User: The target is endodeoxyribonuclease RusA from Sphingomonadaceae, possibly just one domain of it: MMEFSFTVPGVPVGKGRPRFVKATGRAYTPEKTASYESLIAYAASQAMRGAQPINAPIGIKVQAVFPIPASWTKKRKESAVWHTSKPDGDNILKALGDALNGIVWADDSQVARTSIAKVYGDVPGLHVFVEALGV

The starting nanobody is: DVQLQESGGGSVQAGGSLTLSCTASGLVDYLDVFGWYRQAPGKERELIATILSNGTKYYKDSVQGRFIITRDNTGDNTKSTVTLQMNRLKPEDTAVYYCNTFDSEEKAFTWGQGTRVTVSS

Predicted structure:
């Protein structure tokens, strides 16, 4: 498997930072509530078709497609191309990197080339292209 | 360990409805994603619906508008039930239906054993 792509359906979500410190001061694991990362892992695992994680440098290219808010004026909707609101692109990439560890690669330190574009579009989703580099 | 049990399969005439259930038992806290798949005779297993722990849902185009996936949010961390309401069934919906979930700790799928649905013309 030298290269492949997969799509994660739904409005893209970035890696959040917990703001709740307290409850009990005890280290509760937020991974149980990280549904988007689980969906990424689910979609990537299907695309791997049982293959082992790639043992090579990795390049990834990501297109994050967001829905145009229904509340926007008609003029604003007509000019909607680039998504310039939350979530930040680096937080999307962080969620992707964490979710794909042990599935697409062993560790996200293997990712040597990364690009992301955030755009508005009719069908929200995260489109991920993965390729092994230097072969 | 998490175990999945499907139920609700059977025979129905075209145009009819069936409700499938998938009960997950065990330590279900880590089960963020459930999927329903089907495998028609001689075909590969295909994903038809997905539900997240936050209630978000996704459907394959061939079932969009006819099938409804839901998840019971009981708050109990030892059991979770995922339901597939199948409406306006067609003969091409005839298949064995499987549910699965993804264990984010083990990075592995857990599958049910399947329940058979037959739709007669």
């Amino acid at each position: 498997m030298m290269e492949f792509s997969f799509t994660v359906p739904g409005v893209p979500v970035g890696k959040g930072r917990p703001r709740f410190v307290k409850a009990t001061g005890r280290a509760y694991t937020p991974e149980k509530t990280a549904s988007y990362e689980s969906l990424i892992a689910y979609a990537a695992s299907q695309a791997m078709r049982g293959a082992q994680p790639i043992n090579a440098p990795i390049g990834i290219k990501v297109q994050a497609v967001f829905p145009i808010p229904a509340s926007w004026t008609k003029k604003r909707k007509e000019s909607a191309v680039w998504h310039t609101s939350k979530p930040d692109g680096d937080n999307i990439l962080k969620a992707l990197g964490d979710a794909l560890n042990g599935i697409v690669w062993a560790d996200d330190s293997q990712v040597a080339r990364t690009s992301i574009a955030k755009v508005y579009g009719d069908v929200p989703g995260l489109h991920v292209f993965v390729e092994a580099l230097g072969v | 360990d998490v175990q999945l049990q499907e139920s609700g399969g059977g025979s129905v005439q075209a145009g009819g409805s069936l409700t499938l259930s998938c009960t997950a038992s065990g330590l279900v806290d880590y089960l963020d994603v459930f999927g329903w798949y089907r495998q028609a005779p001689g075909k590969e297993r295909e994903l038809i619906a997905t539900i997240l722990s936050n209630g978000t849902k996704y459907y394959k185009d061939s079932v969009q508008g006819r099938f409804i996936i839901t998840r019971d949010n009981t708050g109990d961390n030892t059991k979770s039930t995922v339901t597939l309401q199948m409406n306006r069934l067609k003969p091409e919906d005839t298949a064995v239906y499987y549910c699965n979930t993804f264990d984010s700790e083990e990075k592995a799928f857990t599958w049910g054993q399947g329940t058979r649905v037959t739709v007669s013309s």

Numbering each chain sequentially, how does this design sit?

Expert: It covers a target helix, centred on Y42. The binder's V33, Y37, L47, N100, F102 and F109 surround that tyrosine, with Y37 and N100 hydrogen-bonding to it. CDR2 lies against the target's S35, L39, P9 and G10, while CDR3 reaches the target's I103. All structures here are computed, and so is every verdict on whether binding improves, declines or holds steady.

User: With that design as the incumbent, what does S104L/F109H do in CDR3? S104 grazes the target's S38, and F109 rests on its Y42, S45 and Q46.

Expert: This mutant is expected to be a weaker binder. It has no reliable pose. Polar histidine may cover the helix less well than phenylalanine, though S104L could also contribute.

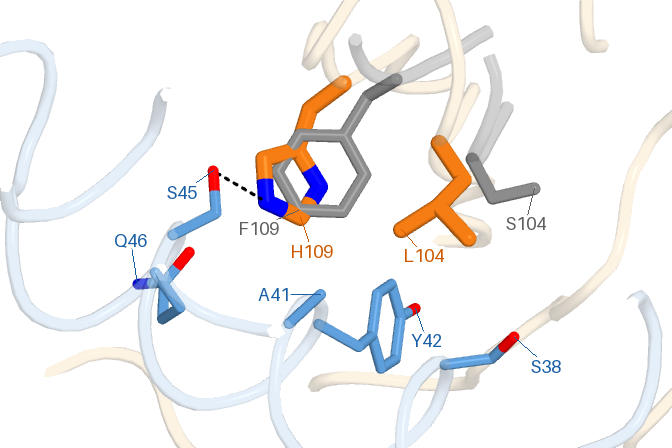
F109H and S104L near target S38, Y42, S45 and Q46, with old side chains gray, new ones orange and target residues blue. These views use one predicted model apiece and draw its polar contacts as dashes; the text counts only contacts that most of the models share.

User: And Y30G/D32S in CDR1? Y30 has no lasting contact, while D32 hydrogen-bonds to the target's S38.

Expert: The prediction is a weaker binder, with no settled placement. Glycine may loosen the loop, but no contacts are available to confirm that.

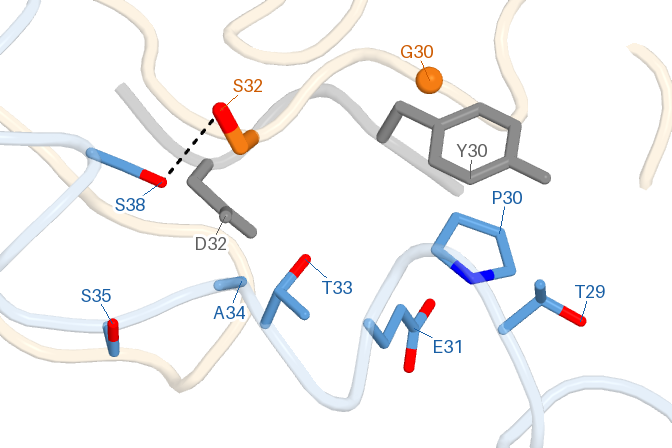
D32S and Y30G near target E31, A34, S35 and S38.

User: What about F34L/Y58E? F34 in CDR1 brushes the target's Y42, and Y58 in CDR2 lies against its P9, G10 and L39.

Expert: Expect a much weaker binder. Its position is unresolved. Glutamate may put a charge against a nonpolar patch, and F34L might disturb the nanobody's core.

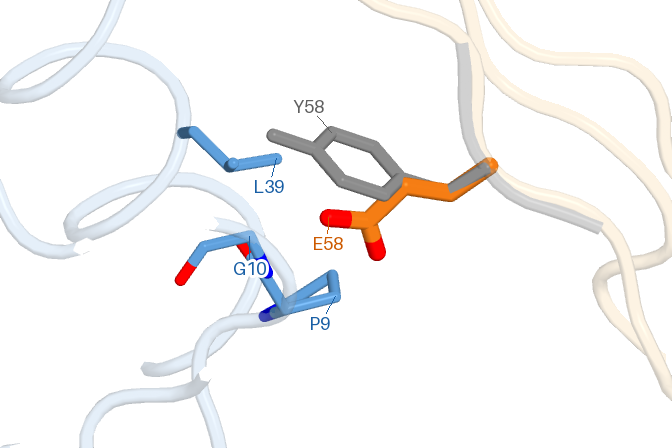
Y58E laid onto the incumbent's pose, beside target P9, G10 and L39.

User: How does D29E/N100Y fare? D29 in CDR1 skims the target's K32, and N100 in CDR3 hydrogen-bonds to its Y42.

Expert: It is expected to be a far weaker binder, without a dependable pose. D29E is conservative and peripheral, so the likelier cause is a bulky ring crowding the target's Y42.

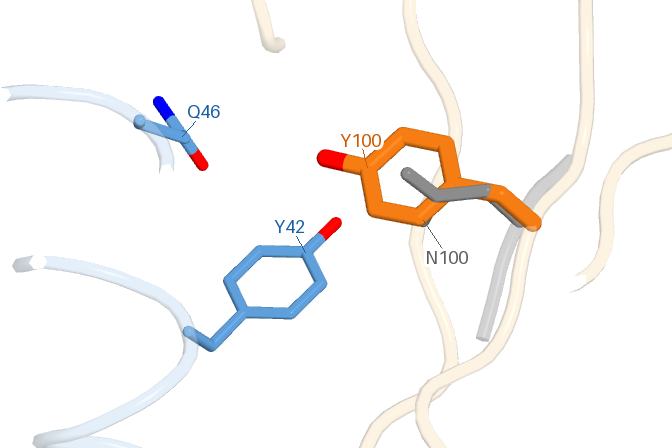
N100Y laid onto the incumbent's pose, beside target Y42 and Q46.

User: Take L52P/F109Y. L52 in CDR2 touches the target's S35 and L39, and F109 its Y42, S45 and Q46.

Expert: A much weaker binder is predicted, and no convincing complex emerges. Proline could distort CDR2, or the added hydroxyl at 109 could fit poorly.

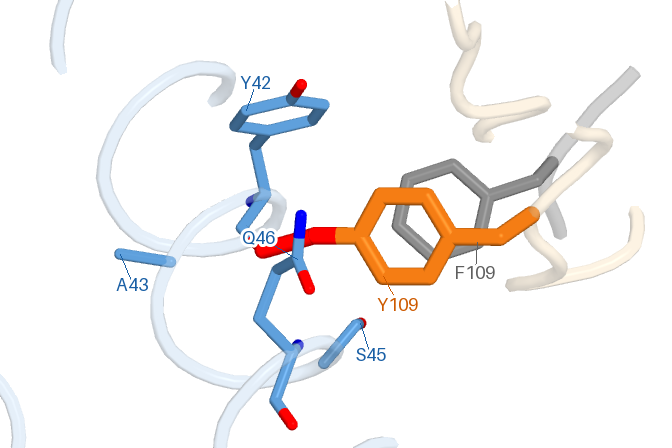
F109Y beside target Y42, A43, S45 and Q46.

User: What of Y30G/L52T, replacing the unengaged Y30 and the leucine on the target's S35 and L39?

Expert: This one is expected to bind about equally well, so the incumbent stays. G30 makes no lasting contact either, and T52 keeps only the target's S35. A large side chain seems dispensable at both positions.

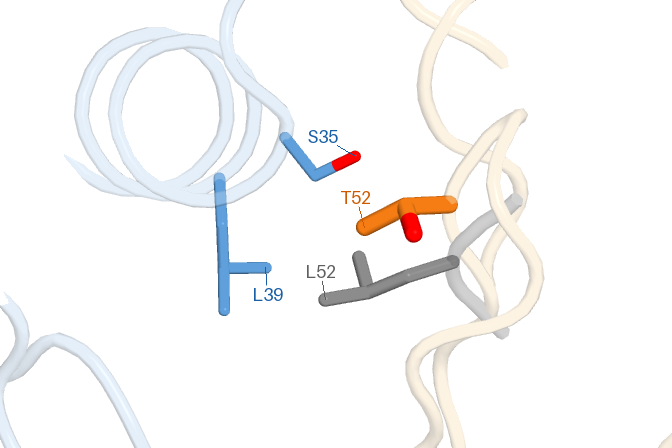
L52T beside target S35 and L39.

User: And N100V/F109V? Both original residues touch the target's Y42, N100 with a hydrogen bond.

Expert: The mutant is expected to be a far weaker binder and cannot be placed reliably. Valine cannot supply that hydrogen bond, and at 109 it may be too short.

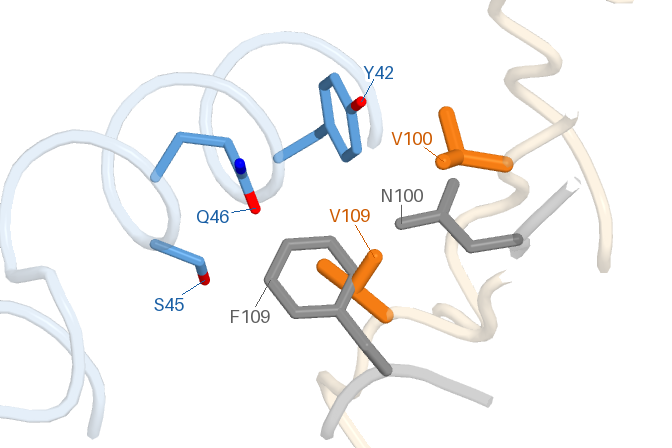
F109V and N100V beside target Y42, S45 and Q46.

User: What happens with Y30F/G35N in CDR1? Y30 is unengaged, and the binder's G35 just reaches the target's Y42.

Expert: Again a much weaker binder is expected, with its pose uncertain. Since position 30 can tolerate glycine, I suspect the new asparagine, which may lack room beneath the target's Y42.

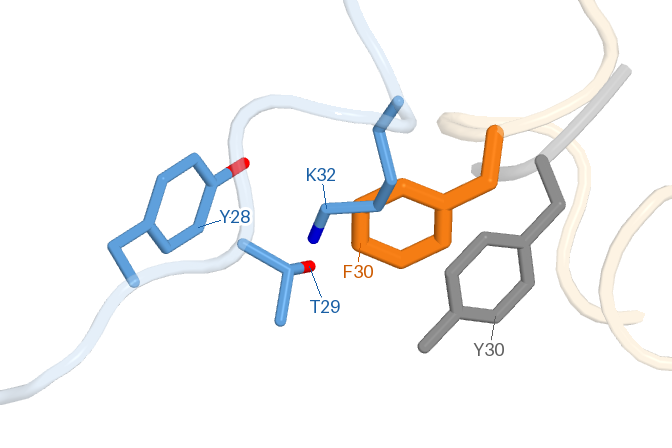
Y30F laid onto the incumbent's pose, near target Y28, T29 and K32.

User: How about N54D/F109I? N54 in CDR2 grazes the target's S35, and F109 covers its Y42, S45 and Q46.

Expert: This mutant is expected to be a much stronger binder and becomes the incumbent. D54 hydrogen-bonds to the target's S35, and I109 keeps all three contacts. The binder's K107 also gains a hydrogen bond to the backbone of target N101 and touches target G102. Better polar anchoring and a snugger aliphatic fit are both plausible, and the credit cannot be divided.

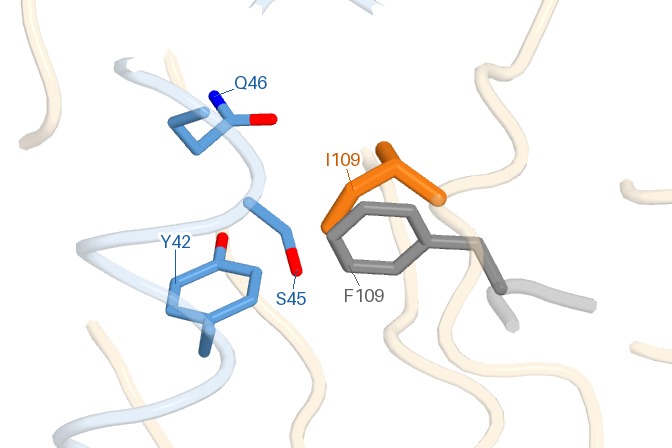
F109I beside target Y42, S45 and Q46.

User: What does F102L/K107H do in CDR3? F102 touches the target's A41, Y42, S45 and I103, and K107 its N101, G102 and I103.

Expert: It is predicted to be a weaker binder. L102 reaches only the target's A41 and Y42, H107 loses the backbone hydrogen bond, and the binder's Y37 loses its bond to Y42. Both replacements probably lack reach.

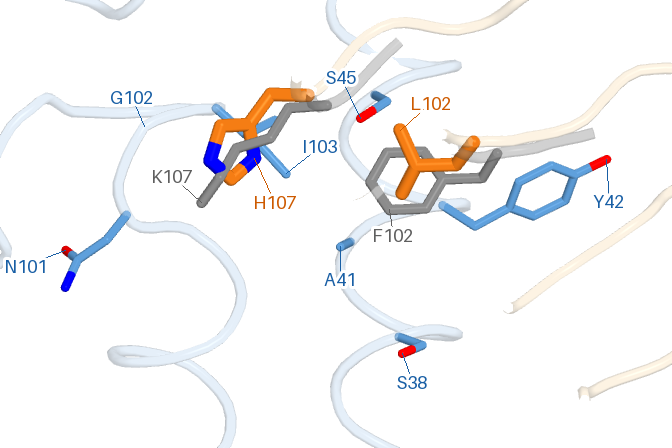
F102L and K107H near target A41, Y42, S45, N101, G102 and I103.

User: And T50I/D54F in CDR2? T50 brushes the target's L39 and Y42, while D54 hydrogen-bonds to its S35.

Expert: A weaker binder is expected. I50 now presses on the target's L39 and Y42, and F54 on its E31 and S35, but the hydrogen bond is gone. Extra nonpolar contact apparently fails to compensate at this polar end of the helix.

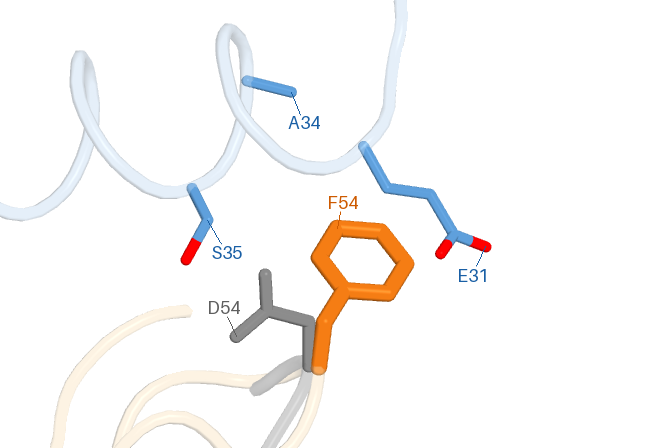
D54F beside target E31, A34 and S35.

User: Consider Y58R/N100R. Y58 lies on the target's P9, G10 and L39, and N100 bonds to its Y42.

Expert: Expect a far weaker binder, with no trustworthy pose. Arginine is probably too long and too charged for the enclosed site at 100, and may also suit the nonpolar patch poorly.

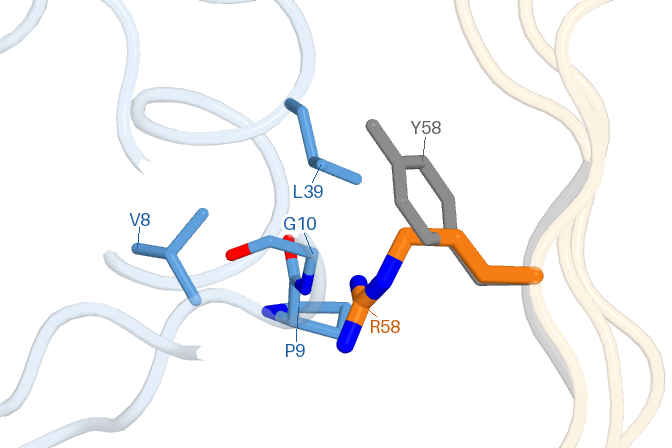
Y58R laid onto the incumbent's pose, near target V8, P9, G10 and L39.

User: What about D32S/Y58N? D32 hydrogen-bonds to the target's S38, and Y58 covers that same patch.

Expert: The mutant is expected to be a stronger binder and takes over as incumbent. S32 keeps the bond, while N58 touches only the target's P9. The binder's V33 picks up target L39, and S53 and the D54 backbone bond to target S35, replacing the D54 side-chain bond. F102 loses the target's S45 and I103. Smaller residues may let the binder reseat, although D32S was also in an earlier losing pair, so its own effect is unclear.

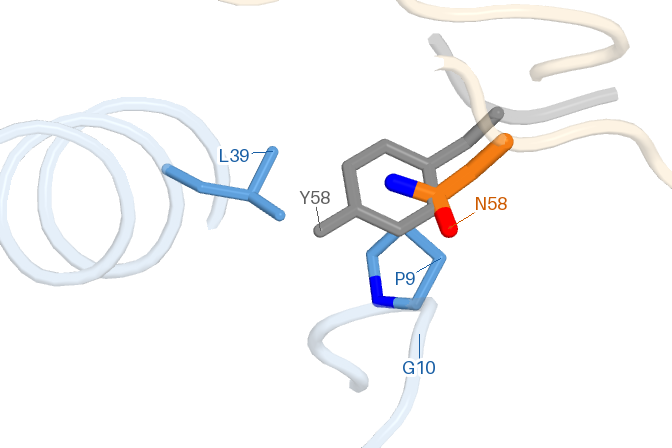
Y58N beside target P9, G10 and L39.

User: And L52T/F102W? L52 touches the target's S35 and L39, and F102 now just its A41 and Y42.

Expert: A stronger binder is expected, making this the new incumbent. W102 spans the target's S38, A41, Y42, S45 and I103, and T52 and T50 both meet its L39. K107 gives up target I103, and I109 target S45. The broad indole is the likely contributor, since L52T was earlier part of a neutral pair.

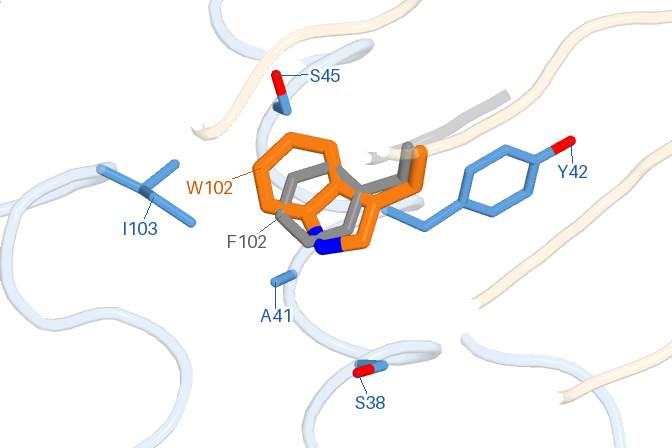
F102W beside target S38, A41, Y42, S45 and I103.

User: How does V33T/S104G fare? V33 in CDR1 nestles among the target's S38, L39 and Y42, while S104 skims its S38.

Expert: It is expected to be a much weaker binder, and its placement is unresolved. Threonine may bury a hydroxyl where a methyl fitted, and glycine may slacken CDR3.

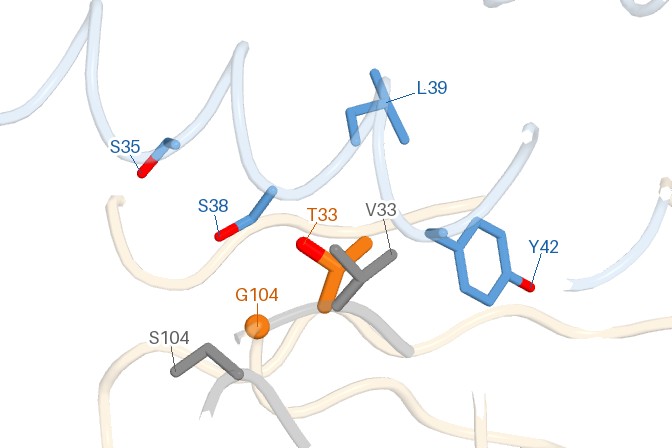
V33T and S104G laid onto the incumbent's pose, near target S35, S38, L39 and Y42.

User: What of N58Y/N100Y? N58 touches the target's P9, and N100 now hydrogen-bonds to its Y42 and Q46.

Expert: The prediction is a far weaker binder lacking a reliable pose. Earlier incumbents accommodate Y58, which points to N100Y and its likely crowding of the target's Y42.

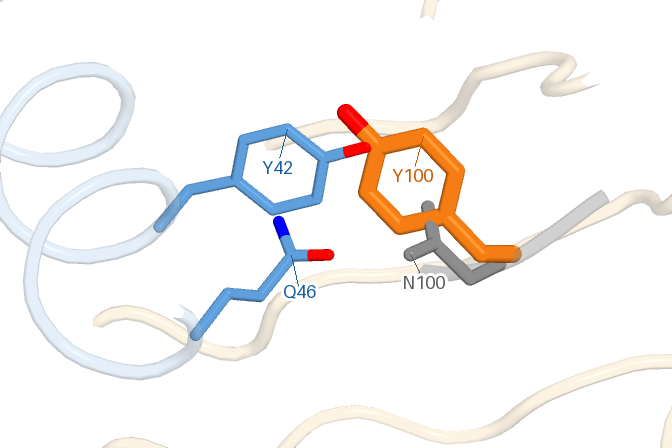
N100Y laid onto the incumbent's pose, beside target Y42 and Q46.

User: And W102F/I109P? W102 stretches from the target's S38 to its I103, and I109 rests on its Y42 and Q46.

Expert: This mutant is expected to be a much weaker binder. F102 misses the target's S38, and P109 leaves its Y42, only grazing S45 and Q46. The binder's S32, Y37 and D54 each lose a hydrogen bond. Phenylalanine serves in earlier incumbents, so proline is the likelier cause.

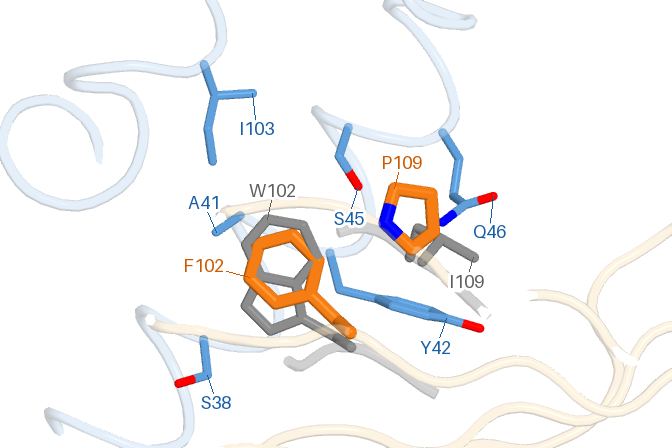
W102F and I109P near target S38, A41, Y42, S45, Q46 and I103.

User: What does S53N/D54L do in CDR2? S53 and the D54 backbone hydrogen-bond to the target's S35, and D54 also touches its E31.

Expert: A far weaker binder is expected. N53 keeps its bond, and L54 touches the same two residues without the backbone bond. The binder's Y30 and L31 gain contacts with target E31 and A34, but S32 and Y37 lose hydrogen bonds and T50 leaves target L39. The binder may be tilting away from its central anchors.

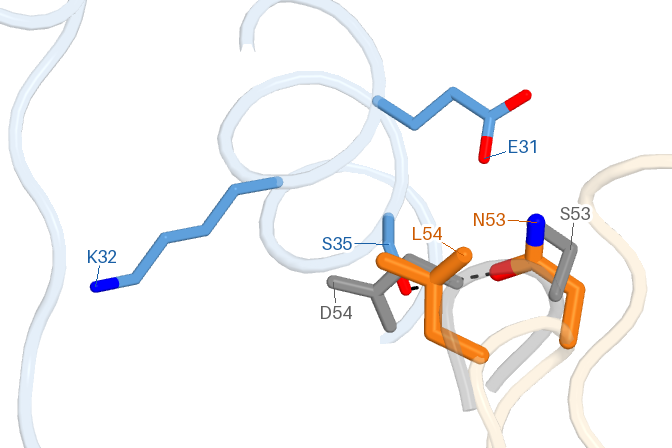
D54L and S53N beside target E31, K32 and S35.

User: Which design comes out best overall?

Expert: The one carrying D32S/L52T/N54D/Y58N/F102W/F109I. It has a confidently modelled interface and is expected to be a much stronger binder than the start: DVQLQESGGGSVQAGGSLTLSCTASGLVDYLSVFGWYRQAPGKERELIATITSDGTKNYKDSVQGRFIITRDNTGDNTKSTVTLQMNRLKPEDTAVYYCNTWDSEEKAITWGQGTRVTVSS

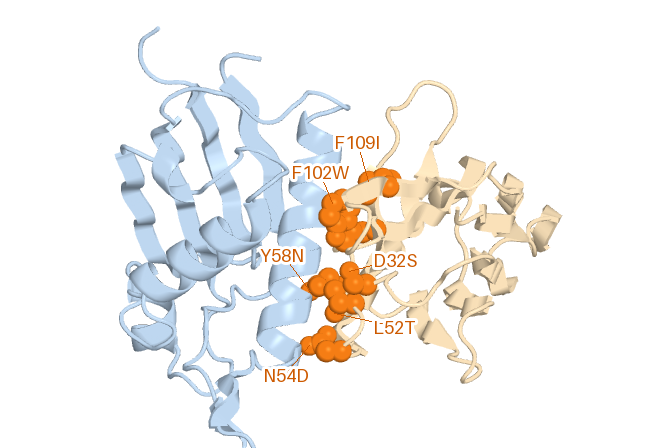
The final complex, with the target pale blue, the binder pale orange and side chains that differ from the start as orange spheres.

User: What does this target want from a binder?

Expert: The predictions favor a close fit around the target's Y42: hydrogen bonds from the binder's Y37 and N100, which also reach target Q46, and nonpolar cover from V33, a broad aromatic at 102 and isoleucine at 109. They favor small polar residues at 32, 53 and 54 facing the target's S38 and S35, threonines at 50 and 52 against its L39, a compact neutral residue at 58 by its P9, and lysine at 107 reaching its N101 backbone.

Because replacements come in pairs, individual effects remain inferences. Still, the predictions argue against replacing the binder's N100, enlarging its G35, making 33 polar, or putting a charge at 58, a large hydrophobe at 54, or proline at 52 or 109.